Side-chain swaps in a minibinder against a LuxR-related regulator

The starting design is a helical minibinder of 87 residues, and its target is a LuxR C-terminal-related transcriptional regulator from Streptomycetaceae. Every structure and outcome here is computed, with no binding measurement behind it.

Target sequence: MTLTARPGAPLTAAEVEALALTADGLTAHQIAHRLHITRSAVLDRTAAARTKLRARSTTHAVVLAYRTGQLDLDGPDSVLRKVCVLAEQLYTATRQPRSAA

Starting binder sequence: SMKERELEELIEEIERDVEEFEERLESMTEEEIGERLKRLAELAKELERKLKKLGPEARMRAWPIIKRMPKLLLRVQEVLEEMAARR

Computed backbone of the complex, before any changes:
Amino acid sequence: MTLTARPGAPLTAAEVEALALTADGLTAHQIAHRLHITRSAVLDRTAAARTKLRARSTTHAVVLAYRTGQLDLDGPDSVLRKVCVLAEQLYTATRQPRSAA
Amino acid sequence: SMKERELEELIEEIERDVEEFEERLESMTEEEIGERLKRLAELAKELERKLKKLGPEARMRAWPIIKRMPKLLLRVQEVLEEMAARR
């Protein structure tokens, strides 16, 4: 018996993990193998996420999780690299005085 | 371990810097914002270097502050744009 998730409830870490791997293109079988859990457990996690997000599909759930801030499509290394780039770009903008002609 | 202690100290330093930046942002001059942006970029690069030598547990520990930095930078961008619009 699969535990029924409530719409609007926050995603668990396990649900976020399953959605993140789905966004990386892994099938339920590959996710199950990767996480050392059953395929049925993977499907339960994605189904719970779909219910919580009121998603029409697992793909829709990935998008909604991203839009609500519960899923980051980039990992820590990628986000940190983007932080470095953006901070340097904004810094450069503060160093350029207006060119008054 | 020493590596984990150094990581924890760096994370705490970033957390303090981010918190102070967030608290003072609306009262800061453009020059002060630039100085803080340069410091944040340097700290982010150091964190990147330390995480490269460590595993996924270290990344999980750092993730909360890593997620917080883009949010701060979006606020900074808005403030800088607002300053430019007033001129």
């Amino acid at each position: 018996m699969t535990l029924t998730a409530r719409p609007g409830a926050p995603l668990t870490a396990a649900e976020v993990e399953a959605l993140a791997l789905t966004a990386d293109g892994l099938t339920a079988h590959q996710i199950a193998h990767r996480l050392h859990i059953t395929r049925s457990a993977v499907l339960d996690r994605t189904a719970a996420a779909r219910t919580k997000l009121r998603a029409r599909s697992t793909t829709h759930a990935v998008v909604l999780a991203y839009r609500t801030g519960q899923l980051d499509l980039d990992g820590p290394d990628s986000v940190l690299r983007k932080v470095c780039v953006l901070a340097e770009q904004l810094y450069t903008a503060t160093r350029q005085p207006r060119s008054a002609a | 371990s020493m590596k984990e202690r150094e990581l924890e100290e760096l994370i705490e330093e970033i957390e303090r810097d981010v918190e102070e930046f967030e608290e003072r942002l609306e009262s800061m001059t453009e020059e002060e914002i630039g100085e803080r942006l340069k410091r944040l970029a340097e700290l982010a690069k150091e964190l990147e270097r330390k995480l490269k030598k460590l595993g996924p547990e270290a990344r999980m520990r750092a993730w909360p502050i890593i997620k917080r930095m883009p949010k701060l930078l979006l606020r900074v961008q808005e403030v800088l744009e607002e300053m430019a619009a007033r001129r």

The binder lays its second and third helices along the target stretch from P76 to T94. Binder L37, L47, W63, I66, M69, P70 and L73 cover a mostly nonpolar strip that includes target V79, L80, V83, L90 and Y91. Binder K45, E48 and R59 form salt bridges with target E88, R81 and D77, respectively. This design is the current lead at the outset.

Variant 1 carries R87E, a charge reversal at the binder's C-terminus, and the prediction is essentially unchanged. The arginine rests against target R98, while the glutamate finds no lasting partner despite its complementary charge. This loop contact seems to matter little, and the swap is not kept.

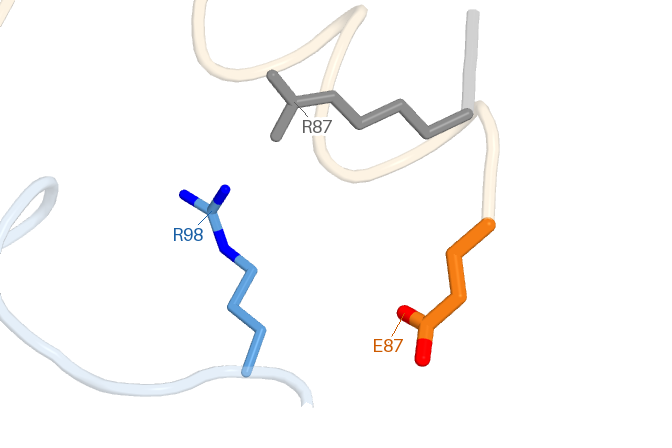
Binder R87E near target R98, with the old side chain in gray, the new one in orange and target residues in blue. Each close-up shows one of several predicted models, with close polar atoms joined by dashes; a bond that most other predictions lack is treated as absent in the text.

Variant 2 makes V76I in helix 3 and comes out level with the current lead. Valine only grazes target L90, and the slightly larger isoleucine packs against it. Binder A41 also meets target A87. The added contacts bring no clear predicted benefit, so valine stays.

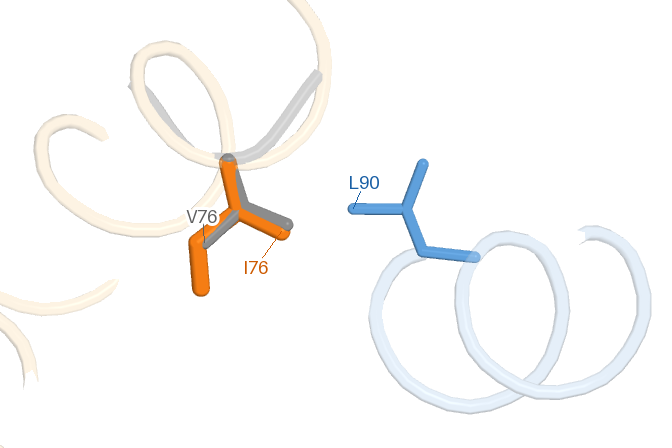
Binder V76I beside target L90, with the old binder overlaid on the new pose.

Variant 3, L37F in helix 2, is strongly disfavored by the calculation. Leucine sits against target L90 and Y91, but with phenylalanine the binder can no longer be placed reliably. The rigid ring may be too bulky for this site.

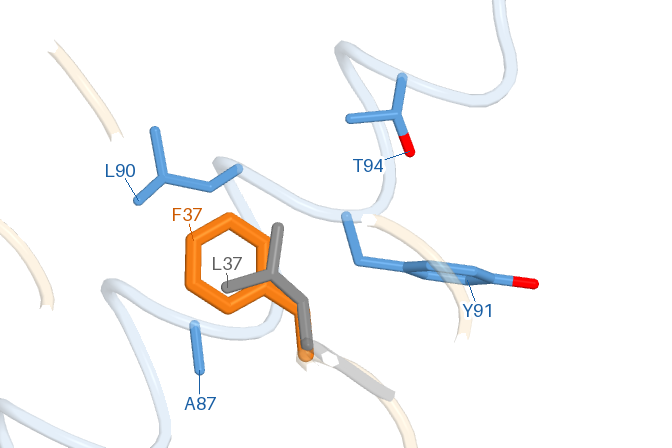
Binder L37F, overlaid on the earlier pose, with target A87, L90, Y91 and T94.

Variant 4 introduces L73A in helix 3, a predicted loss. The binder's leucine fits among target V83, L86, A87 and L90, whereas alanine only just reaches L90. New contacts from binder L37, A41 and M69 do not make up the difference, probably because a central hydrophobic site is left underfilled.

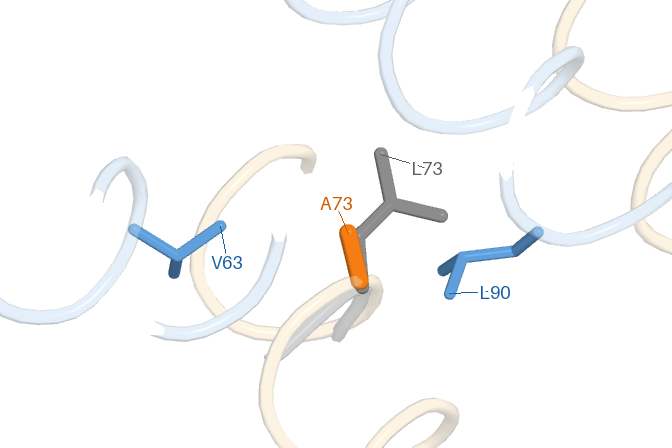
Binder L73A with target V63 and L90, the old binder overlaid on the new pose.

Variant 5 has L47W in helix 2, and the calculation disfavors it. Both side chains contact target L80. Binder L37, L40 and A41 pick up contacts, while binder P70 loses target V83. The large indole may shift how the helices sit, though the contacts alone do not explain the loss.

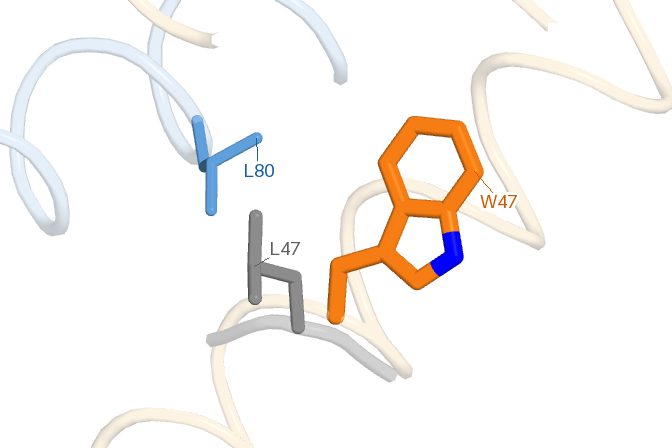
Binder L47W beside target L80, with the old binder overlaid on the new pose.

Variant 6, Q77M in helix 3, gives a predicted loss. Glutamine lies against target L90, so a nonpolar replacement looks chemically reasonable, yet the modelled complex becomes uncertain. The polar amide may suit this spot in a way its contact with a leucine does not reveal.

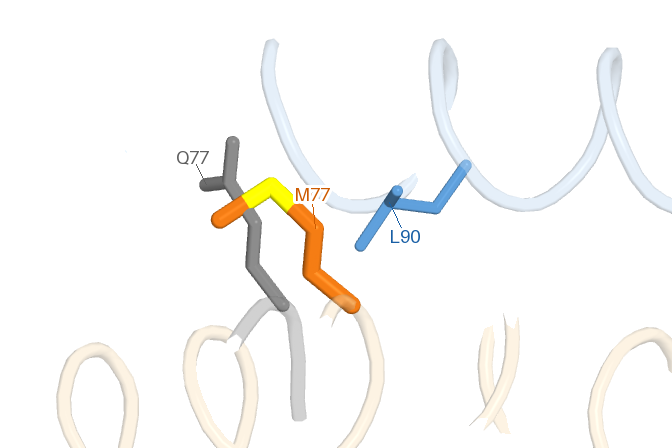
Binder Q77M next to target L90.

Variant 7 combines L37W with Q77F, and the predicted loss is large. The original residues both touch target L90, and binder L37 also touches target Y91. With the aromatic pair, no dependable binding arrangement emerges. Crowding around L90 is plausible, but the effects of the swaps cannot be separated.

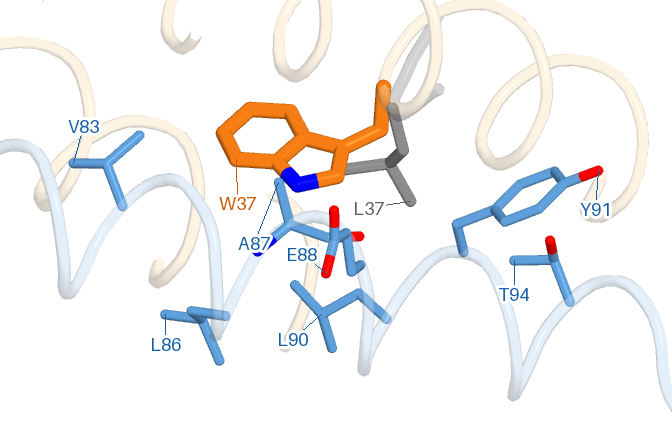
Binder L37W, overlaid on the earlier pose, with target V83, L86, A87, E88, L90, Y91 and T94.

Variant 8 pairs E30D in helix 2 with L73F in helix 3 and is heavily disfavored. One swap shortens the side chain resting on target T94, and the other puts a ring where leucine meets target V83, L86, A87 and L90. The new placement is too uncertain to read. Together with L73A, this suggests a leucine-sized site, although E30D may share the blame.

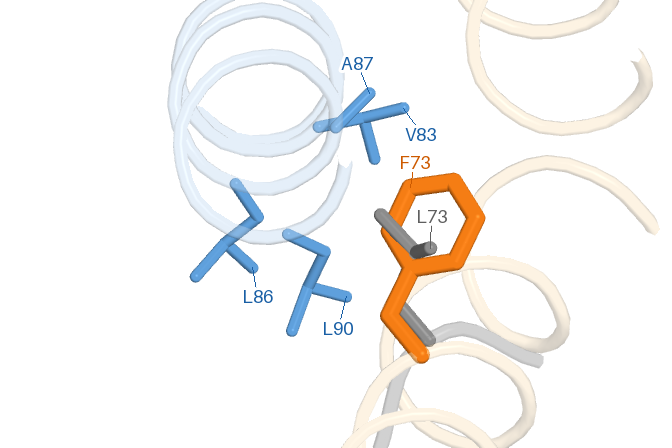
Binder L73F among target V83, L86, A87 and L90.

Variant 9 makes K38R in helix 2, with no appreciable predicted change. Lysine and arginine are both long and positively charged, and both lie against target Y91. They appear interchangeable here, and the current lead keeps its lysine.

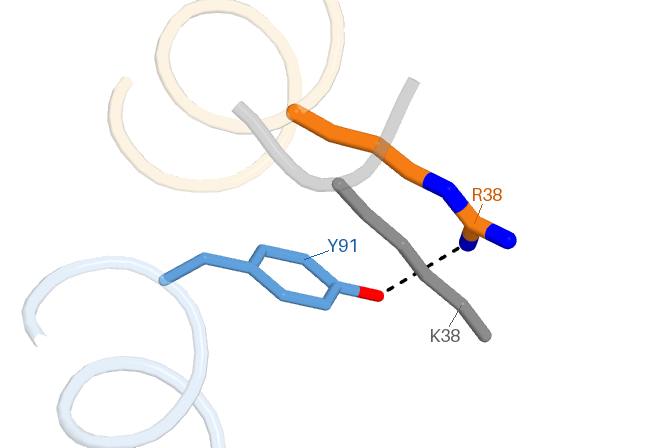
Binder K38R beside target Y91.

Variant 10 joins G34F to Q77F, and the calculation strongly disfavors it. Binder G34 in helix 2 lightly brushes target Y91 and T94, and binder Q77 contacts target L90. The variant has no trustworthy pose. Either ring could be in the way, since neither is tested alone.

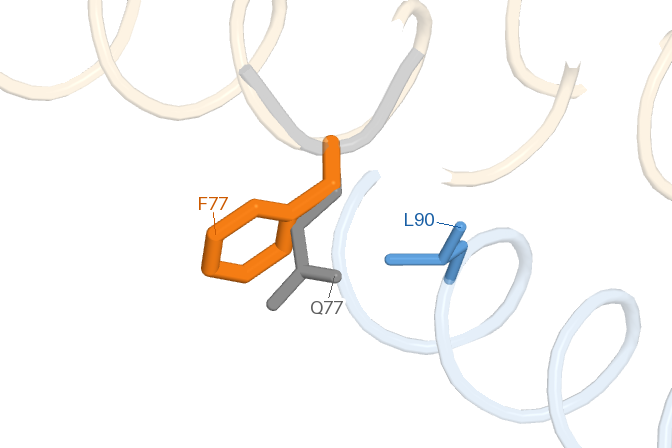
Binder Q77F, overlaid on the earlier pose, with target L90.

Variant 11 carries L37F and A41Q, both in helix 2, for a large predicted loss. Binder A41 sits just within reach of target C84, A87 and E88, a turn from the leucine that meets target L90 and Y91. The new contacts cannot be assigned with confidence. L37F is strongly disfavored by itself, so this says little about A41Q.

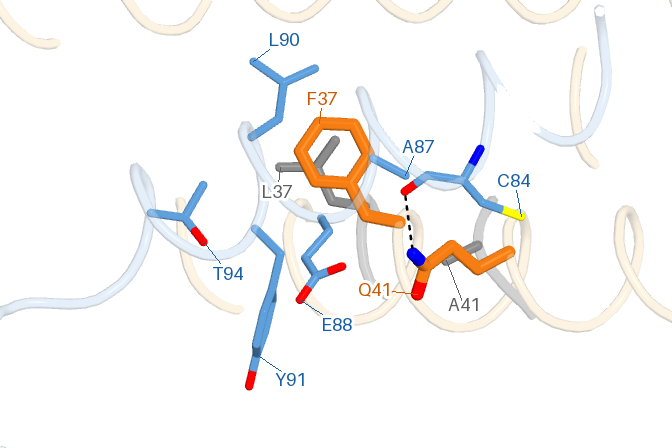
Binder L37F and A41Q with target C84, A87, E88, L90, Y91 and T94.

Variant 12, R59Y with V76E in helix 3, is also strongly disfavored. Tyrosine cannot replace the arginine's salt bridge to target D77, and glutamate puts a charge where valine skims the nonpolar target L90. Either could hurt, but there is no reliable model of the complex to decide between them.

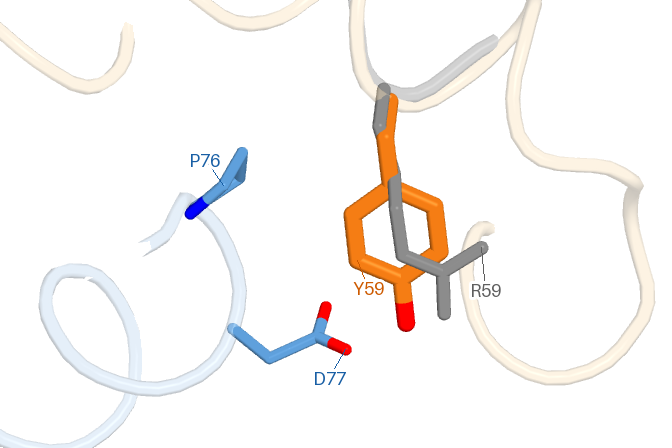
Binder R59Y, overlaid on the earlier pose, with target P76 and D77.

Variant 13 combines P70F and E81M in helix 3, and the predicted gain is large. Proline touches target V79 and V83, and phenylalanine keeps these while reaching target Y66 and L73. Binder E81 has no stable partner, whereas methionine lies against target R56 and H60. Binder W63 and K67 also gain contact with target L73, and binder V76 with target L90.

Both new side chains reach the target's R56 to Y66 region, which suggests that the gain comes from a wider buried surface. Removing a proline may also steady the helix. Neither swap can be credited alone, and both go forward in what is now the current lead.

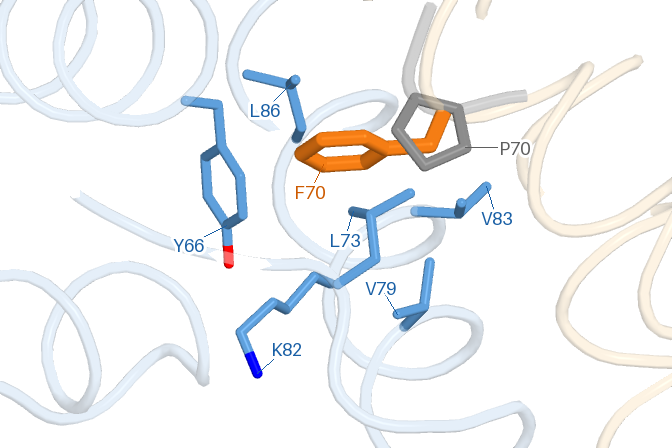
Binder P70F with target Y66, L73, V79, K82, V83 and L86, the old binder overlaid on the new pose.

Variant 14 adds I66M in helix 3 and is strongly favored by the calculation. Methionine touches target P76, V79 and L80, just as isoleucine does. Elsewhere, binder L37 gains target A87, binder A44 gains target V83, and binder F70 gains target K82. The salt bridge from binder E48 to target R81 is lost, as is the packing of binder K45 and R59 against target E88 and D77.

A flexible, unbranched side chain may let the nonpolar faces settle together better than β-branched isoleucine allows. This variant becomes the current lead.

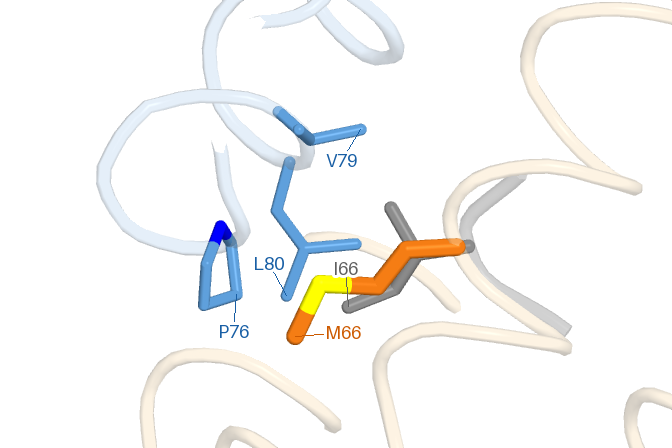
Binder I66M with target P76, V79 and L80.

Variant 15 makes R59M and L74H in helix 3, a large predicted loss. Binder position 59 keeps its contact with target P76. In the current lead, binder L74 lies against target V63, Y66 and R67, but histidine touches target L86 instead. Helix 2 gives up contacts with target V83, C84 and A87 while regaining others with target E88 and R81, including the R81 salt bridge. Vacating the V63 and Y66 patch is a likely cause, though R59M may contribute.

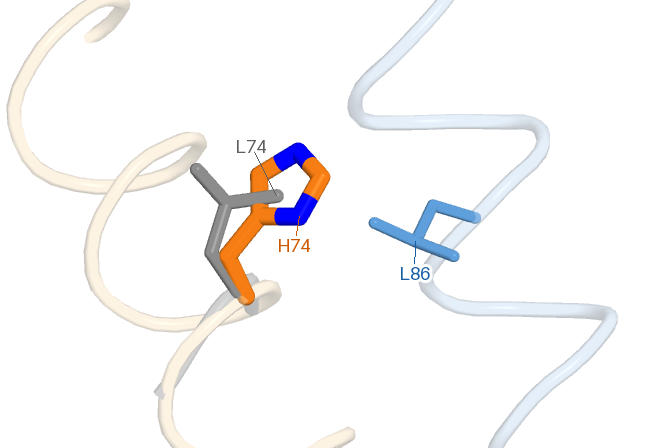
Binder L74H beside target L86, with the old binder overlaid on the new pose.

Variant 16 pairs E48D with F70N and is sharply disfavored. Binder E48 rests on target L80, and binder F70 spans target Y66, L73, K82 and V83. With the smaller replacements, the calculation finds no convincing placement. Polar asparagine probably cannot fill the ring's site, but its effect is not isolated.

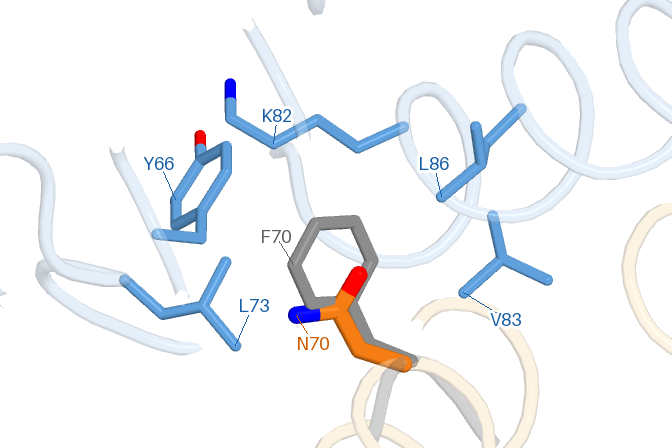
Binder F70N, overlaid on the earlier pose, with target Y66, L73, K82, V83 and L86.

Variant 17, E30Q with L74F, brings a large predicted loss. Glutamine keeps the contact with target T94 and adds a hydrogen bond to its backbone, while phenylalanine retains target V63, Y66 and R67. Binder Q77 gains contact with target H60 and a hydrogen bond to the backbone of target A101. Binder E78 loses its salt bridge to target R67, which may matter, but the contacts do not readily account for a loss this size.

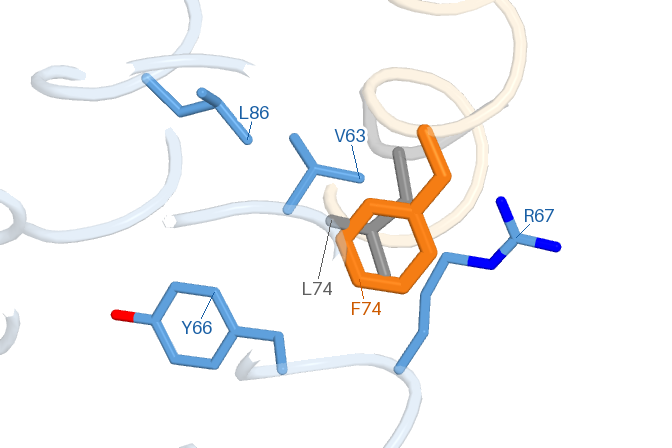
Binder L74F with target V63, Y66, R67 and L86.

Variant 18 introduces G34A in helix 2, and the prediction is about even with the current lead. The added methyl group turns a glancing approach to target Y91 and T94 into packing, and binder E31 forms a salt bridge with target R95. These additions at the end of the interface appear to count for little, and the swap is not kept.

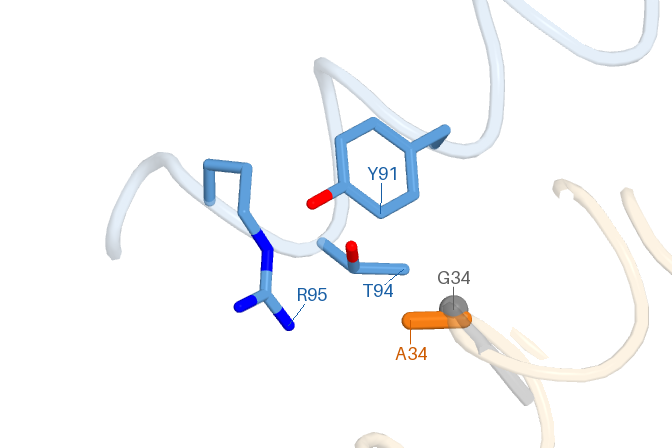
Binder G34A with target Y91, T94 and R95.

The best design overall is variant 14, which carries I66M, P70F and E81M. It shows a large predicted gain over the start, and its interface is modelled with confidence.

Final binder sequence: SMKERELEELIEEIERDVEEFEERLESMTEEEIGERLKRLAELAKELERKLKKLGPEARMRAWPIMKRMFKLLLRVQEVLMEMAARR

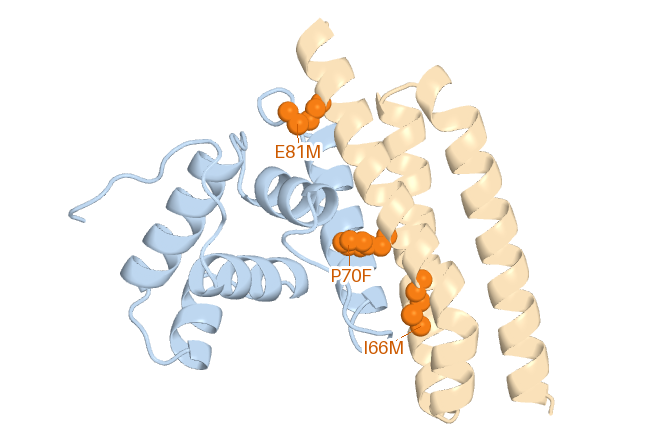
The final complex, with the target in pale blue, the binder in pale orange and the side chains of I66M, P70F and E81M as orange spheres.

The predictions favor a binder that covers the target's nonpolar strip from P76 to T94 and also reaches across to target H60, V63 and Y66. Helix 3 carries most of this interface. Its favored side chains are a flexible methionine at 66, phenylalanine at 70 together with methionine at 81, leucines at 73 and 74, and glutamine at 77. Binder W63 covers the area around target P76, and binder E78 pairs with target R67, though neither is varied here. On helix 2, leucine is favored over the aromatic residues tried at 37 and 47.

The predictions argue against shrinking binder L73 or putting methionine at 77. They also disfavor, on the weaker evidence of paired swaps, rings at binder 34, 73, 74 or 77, a small polar residue at 70 and a charge at 76. Small changes at binder 34, 38 and 76, and a charge reversal at 87, are neutral. Extra contacts or salt bridges alone do not ensure a predicted gain, and the calculation appears to favor nonpolar side chains whose size and shape match their sites.